# Mutating a minibinder against a Guelphvirus CarD-like protein

Our target was the CarD-like/TRCF RNAP-interacting domain-containing protein from Guelphvirus, possibly just one domain of it.

Target: MQKVSLGEVVRYMVKKAINSESGEFVIPVSYIAAQVYGADPIVISKEDMEKGGVYDMTKLKSSYVANTSSRMPEVIERDFRAKISFVEELYDDSYQDCAKITMVKGAVRKGSRKASDRMKEQKIIEGFREKLLSVMPDLSHLEGNDIIIAVNAIKAMKEVIKEIK

Starting binder: GDILIAQKGGRFSTDNYIITVDIYFYLDKTGDIDVFIEIKDPDDPKTYEVLIDAEIDDDGNLHYKFQIYEGDPDDPDNLIFEVEDVVPNN

Computed backbone of the complex, before any changes:
Amino acid sequence: MQKVSLGEVVRYMVKKAINSESGEFVIPVSYIAAQVYGADPIVISKEDMEKGGVYDMTKLKSSYVANTSSRMPEVIERDFRAKISFVEELYDDSYQDCAKITMVKGAVRKGSRKASDRMKEQKIIEGFREKLLSVMPDLSHLEGNDIIIAVNAIKAMKEVIKEIK
Amino acid sequence: GDILIAQKGGRFSTDNYIITVDIYFYLDKTGDIDVFIEIKDPDDPKTYEVLIDAEIDDDGNLHYKFQIYEGDPDDPDNLIFEVEDVVPNN
Repeated sequence: MQKVSLGEVVRYMVKKAINSESGEFVIPVSYIAAQVYGADPIVISKEDMEKGGVYDMTKLKSSYVANTSSRMPEVIERDFRAKISFVEELYDDSYQDCAKITMVKGAVRKGSRKASDRMKEQKIIEGFREKLLSVMPDLSHLEGNDIIIAVNAIKAMKEVIKEIK
Repeated sequence: GDILIAQKGGRFSTDNYIITVDIYFYLDKTGDIDVFIEIKDPDDPKTYEVLIDAEIDDDGNLHYKFQIYEGDPDDPDNLIFEVEDVVPNN
């Protein structure tokens, strides 16, 4: 059983928030801490993180919960354009301290979006697509499996960028 | 503030890896892009986290940073490769 990093948990939460209608994802901080800092084998599936019954909460130290809360904003700010807040919410039939991730929208747009605004956004996206498809990092200092990792990453990125609309 | 104007994810399998990609386009002035790629060998406890951070400057050139972490990217000791470069405006 392998531990899951806080960064991996945050990526999962961001993915859930992006795919949600509200742009938000909420989970108890103690569940995150159990996943990241658990001393015994813990279910590694990120989907199981949302299920409180899969953790041995008797092994969860209060310092683990505090470390999770203090580190999450740093990870989110570094790696994602998302905001985090900590709110008490009803979760699994009890009020719990929860982490709420909200995808950043920037300044709130007033009124309906005009066709010219969408066309400008599409031109920006097209410009990025063309330039990202031209990305060819200098991999000459990589050897062995690390070159394979880099090549697979670049190819996968380029396949996904072609589908952004 | 930043405005998310587009995003896309993908999941791919190769003979040896499961690859998850997440791309975020943000509009602030000219736009920022964050790319997150997880590459996992299902038989290996480590994951590879590949990060691409890019933005377009005032002249239209794309500046990017390409990083590979072996393991948790929150640990700077896991960084195994980093390069920065520019794709010029054409």

Every structure here was computed, and every verdict on binding is a prediction from a modeled interface, not a measurement.

## Gly1 to Ala

We begin at the binder's tip, where Gly1, in a loop, had no steady contact with the target. Changing it to Ala was expected to make no real difference. The added methyl group found no partner either, and the starting design remained the incumbent, our best so far.

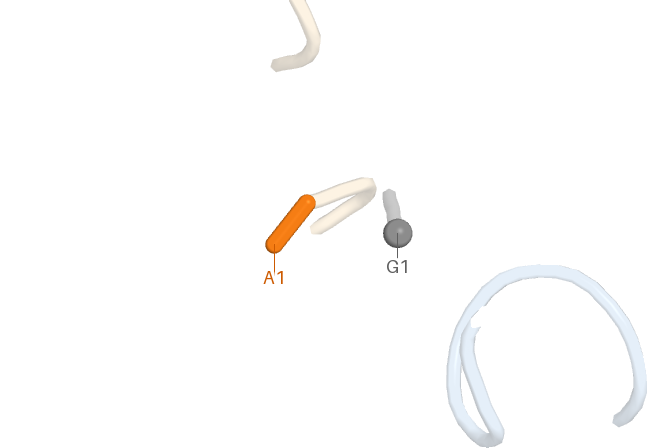
Gly1 to Ala, old binder overlaid on the new pose, with the old residue gray and the new orange; target residues, blue in these close-ups, are too distant to appear. Only one of the repeated predictions is pictured each time, with dashes for its possible hydrogen bonds; a bond that most other predictions lack is treated as absent in the text.

## Glu49 to Asp

Glu49, on the binder's fourth strand, likewise made no lasting contact. With Asp there, the mutant was about as likely to bind, by the model. The shorter acid also stayed clear of the target, so its length probably mattered little. The incumbent stood.

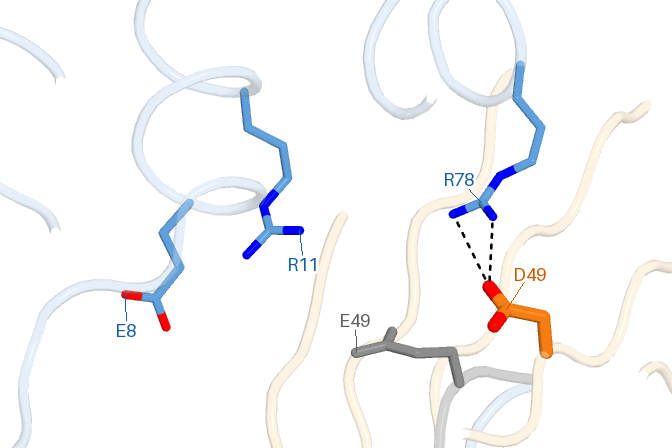
Glu49 to Asp, with target residues Glu8, Arg11 and Arg78.

## Tyr17 to Leu

On the second strand, Tyr17 hydrogen-bonded to the target's Asn145 and lay against its Ile149. Replacing it with Leu was expected neither to help nor to hurt, and was not kept. Leucine cannot make that side-chain bond, and it only grazed target Ile148. But the binder shifted, and its Ile23 reached target Ala156 and Met157, so gains may have offset losses.

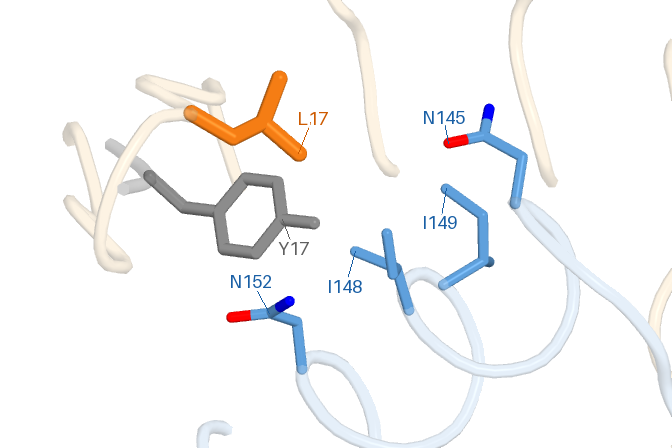
Tyr17 to Leu, with target residues Asn145, Ile148, Ile149 and Asn152.

## Ala6 to Val

Now to the first strand, where Ala6, which rested on the target's Ile125, became Val. This mutation was expected to help, and the mutant became the incumbent.

Valine kept Ile125 and also reached target Ile164. Its branched, nonpolar side chain plausibly filled space between the isoleucines that alanine could not. As the pose adjusted, the binder's Lys8, Val21 and Phe25 picked up target Glu163, Met157 and Leu132, respectively.

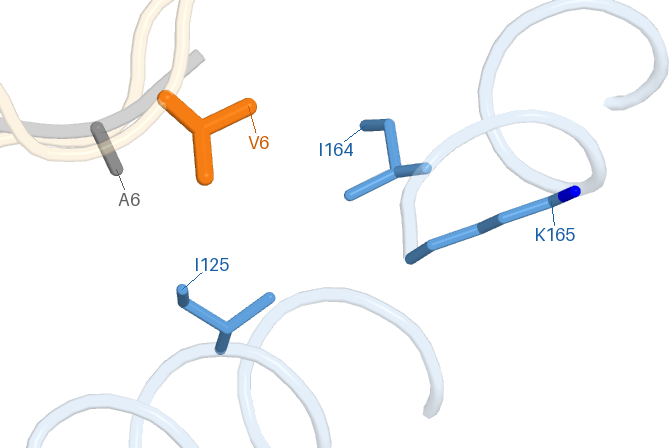
Ala6 to Val, with target residues Ile125, Ile164 and Lys165.

## Arg11 to Gln

Farther along that strand, the binder's Arg11 lay against the target's Arg78. Put Gln there, and the mutant was less likely to bind, by the model. Glutamine held no steady contact, and in the shifted pose binder Val6 lost target Ile164. Arginines can stack despite their shared charge, and perhaps the shorter amide could not stand in.

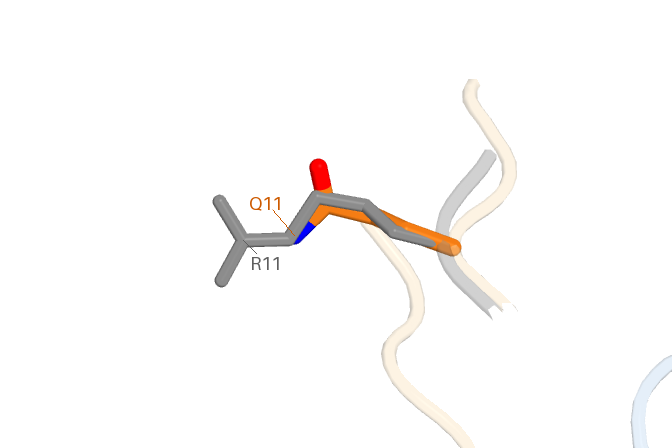
Arg11 to Gln, old binder overlaid on the new pose, with no target residue near enough to draw.

## Tyr26 to Pro

In the incumbent, Tyr26 on the second strand leaned on the target's Arg109. Proline in its place was expected to hurt. It touched target Phe128, but the binder moved, and its Val6 left target Ile125. Proline lacks both the aromatic ring and the backbone NH that strands use for pairing, and either loss could have mattered.

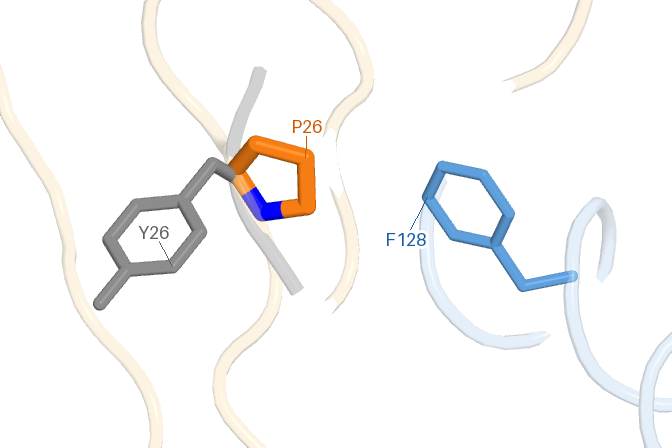
Tyr26 to Pro, old binder overlaid on the new pose, with target Phe128.

## Leu4 to Lys

Leu4, in the binder's opening loop, touched the target's Ile18. The model made the Lys mutant less likely to bind than the incumbent. Lysine ended up near target Arg113, positive beside positive, and the pose changed. Trading a nonpolar contact for repulsion was the likely cost.

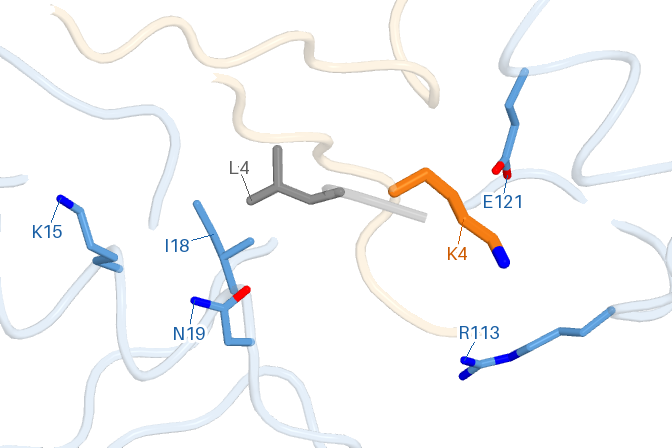
Leu4 to Lys, with target residues including Ile18, Arg113 and Glu121.

## Gly1 to Glu

Back at the binder's tip, the unengaged Gly1 became Glu. Predicted binding was essentially unchanged, and the Val6 design stayed the incumbent. Like alanine, glutamate formed no steady contact, which suggested that this position contributed little.

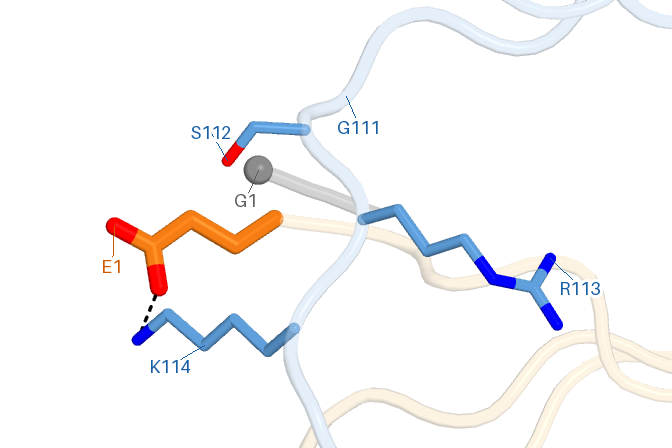
Gly1 to Glu, with the target stretch from Gly111 to Lys114.

## Tyr24 to Pro

The binder's Tyr24, on the second strand, nestled against target Ile18 and Ala107. Mutation to Pro was expected to hurt badly. Proline had no steady partner, and the neighboring Phe25 lost target Leu132 as the binder repositioned. Besides removing a broad ring, the mutation may have distorted a strand that supplied much of the binding face.

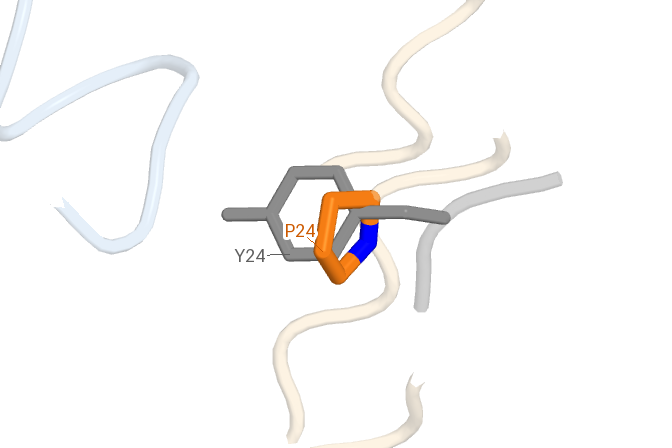
Tyr24 to Pro, old binder overlaid on the new pose, with no target residue within drawing range.

## Ile5 to Lys

Ile5, on the first strand, sat against the target's Glu121 and Ile125. What about Lys here? By the model, that mutant was less likely to bind. Lysine merely brushed Ile125 and formed no salt bridge with Glu121, while binder Val6 and Lys8 lost contacts. This spot seemed to favor nonpolar bulk over a complementary charge.

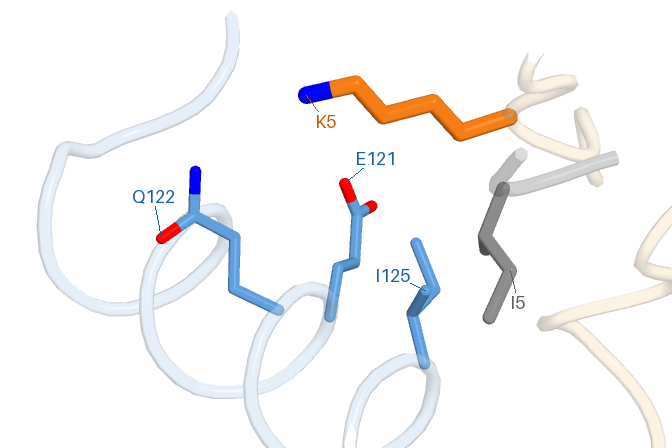
Ile5 to Lys, old binder overlaid on the new pose, with target residues Glu121, Gln122 and Ile125.

## Val50 to Met

On the fourth strand, the binder's Val50 met the target's Ala153 and was changed to Met. The mutant was far less likely to bind, by the model.

Yet methionine touched more: Ile149 and Ala150 as well as Ala153. Meanwhile the pose shifted, parting binder Ile5 from target Glu121 and Val6 from Ile164. Small alanines let a helix sit close to a sheet, and a longer side chain may have spoiled that fit.

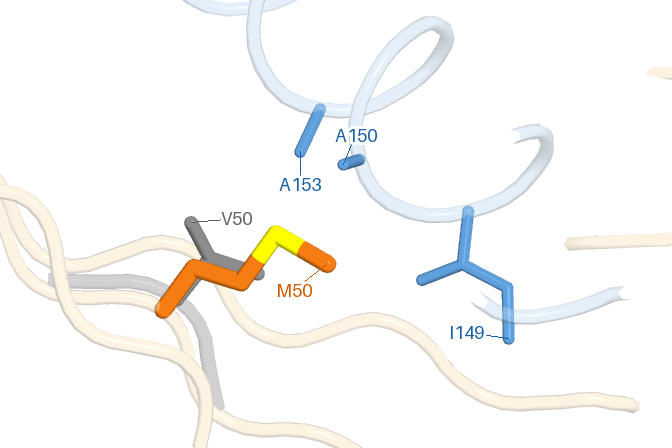
Val50 to Met, old binder overlaid on the new pose, with target residues Ile149, Ala150 and Ala153.

## Ile5 to Thr

We return to the binder's Ile5, with its contacts to target Glu121 and Ile125, now changed to Thr. This was expected to hurt. Threonine touched target Ile18 instead, and Val6 and Lys8 lost the same contacts as with lysine. Threonine is branched like isoleucine but smaller and polar, so branching alone was apparently not enough.

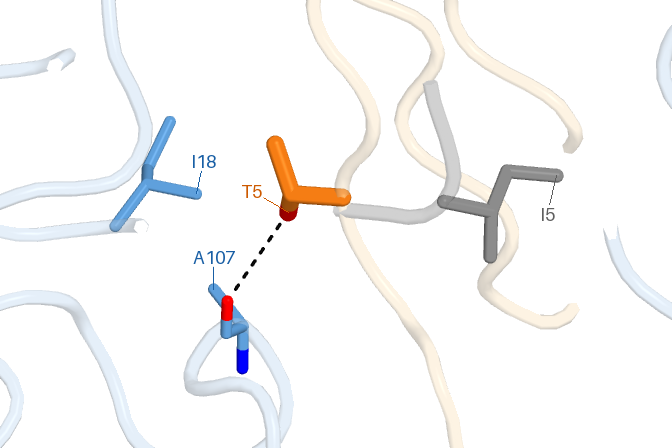
Ile5 to Thr, old binder overlaid on the new pose, with target residues Ile18 and Ala107.

## Arg11 to Leu

The binder's Arg11, the partner of target Arg78, next became Leu. The model rated this mutant less likely to bind. Leucine made no lasting contact, and the binder shifted. With polar and nonpolar replacements both falling short, arginine's reach or its flat, charged head probably mattered.

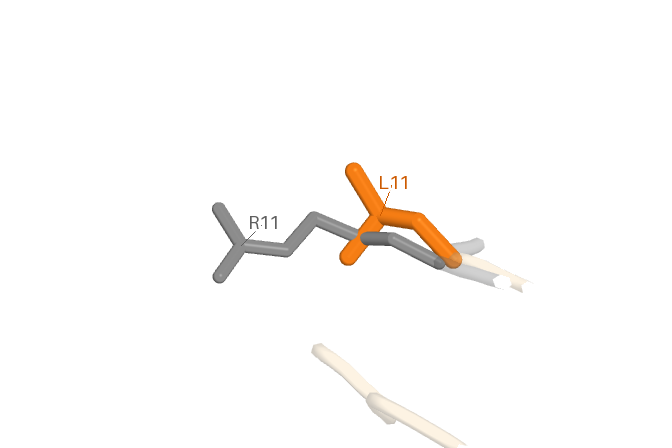
Arg11 to Leu, old binder overlaid on the new pose, with no target residue close enough to show.

## Lys8 to Ser

Lys8, on the first strand, stretched across target Val160, Glu163 and Ile164. Shortening it to Ser was expected to hurt. Serine retained only Ile164, and binder Val6 came away from both its isoleucines. Lysine's long hydrocarbon stem had likely served as a nonpolar surface that serine could not supply.

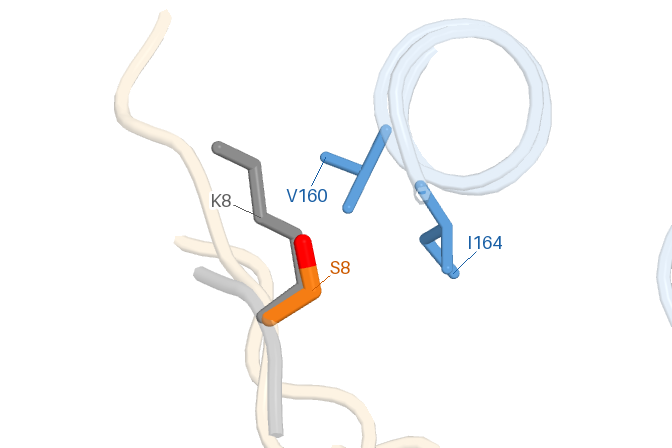
Lys8 to Ser, old binder overlaid on the new pose, with target residues Val160 and Ile164.

## Asp2 to Ile

In the binder's opening loop, Asp2 formed a salt bridge with the target's Arg109. With Ile substituted, binding was less likely, by the model. Isoleucine found no steady partner, and the pose moved. The charge pair may have helped tether this end of the binder.

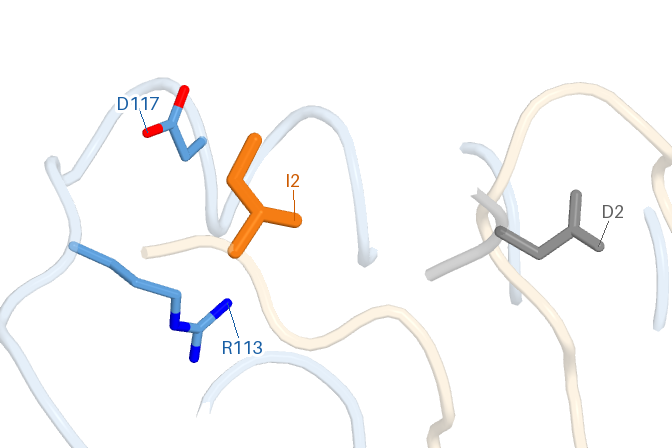
Asp2 to Ile, old binder overlaid on the new pose, with target residues Arg113 and Asp117.

## Leu27 to Glu

Leu27, in the loop after the binder's second strand, rested on target Ile124 and was changed to Glu. The mutation was expected to help, and this mutant took over as the incumbent.

The new residue's contacts did not explain why: it sat near target Glu121, a like charge. The pose did shift, bringing binder Ile5 and Lys29 onto Ile124, and Ile33 onto target Met157. That rearrangement may have been responsible, although other contacts were lost.

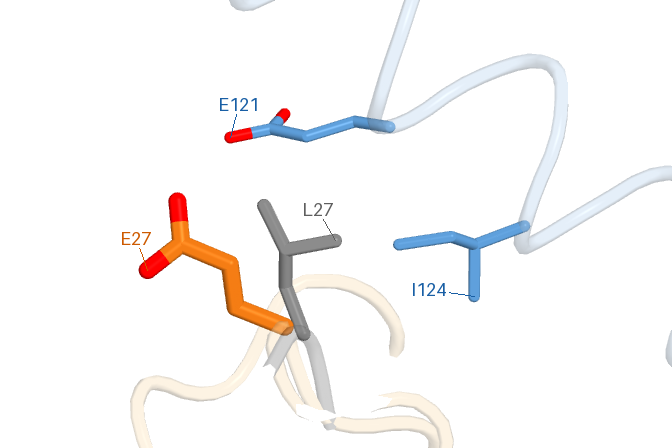
Leu27 to Glu, old binder overlaid on the new pose, with target residues Glu121 and Ile124.

## What the predictions favored

The overall best design carried Ala6 to Val and Leu27 to Glu. By the model, it was far more likely to bind than the starting design, and its interface was predicted with confidence.

Final binder: GDILIVQKGGRFSTDNYIITVDIYFYEDKTGDIDVFIEIKDPDDPKTYEVLIDAEIDDDGNLHYKFQIYEGDPDDPDNLIFEVEDVVPNN

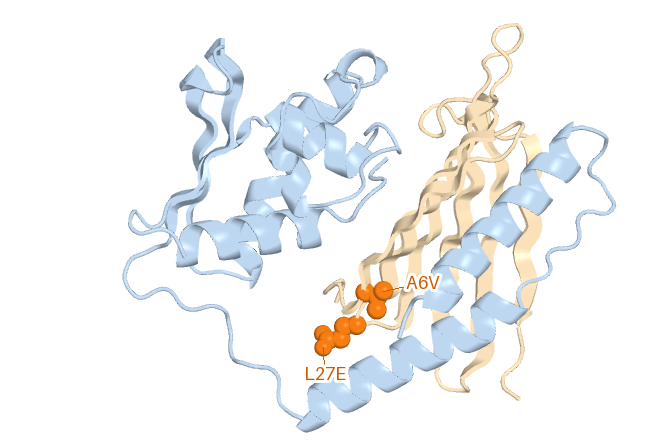
The final complex, with the target pale blue, the binder pale orange and the mutated side chains as orange spheres.

So what did this target want? The predictions favored a largely nonpolar sheet laid across its C-terminal helices. The binder's Phe25 and Leu62 covered target Phe128 and Leu132; Phe12, Val21 and Ile23 gathered around Val160; and Tyr64, Phe66 and Phe81 met the loop from Val135 to Leu142. Those binder positions were never mutated, so their roles rested on contacts alone.

Among the tested binder positions, the predictions favored nonpolar bulk at 5, valine over alanine at 6, a long lysine at 8 and a compact valine at 50, opposite target Ala153. They also favored keeping Asp2, Leu4, Arg11 and the tyrosines at 24 and 26, and preferred Glu at 27 for uncertain reasons. Positions 1, 17 and 49 tolerated what was tried.

They argued against proline in the second strand, lysine at 4, lysine or threonine at 5, and extra length at 50, where touching more of the target came with a much poorer predicted fit.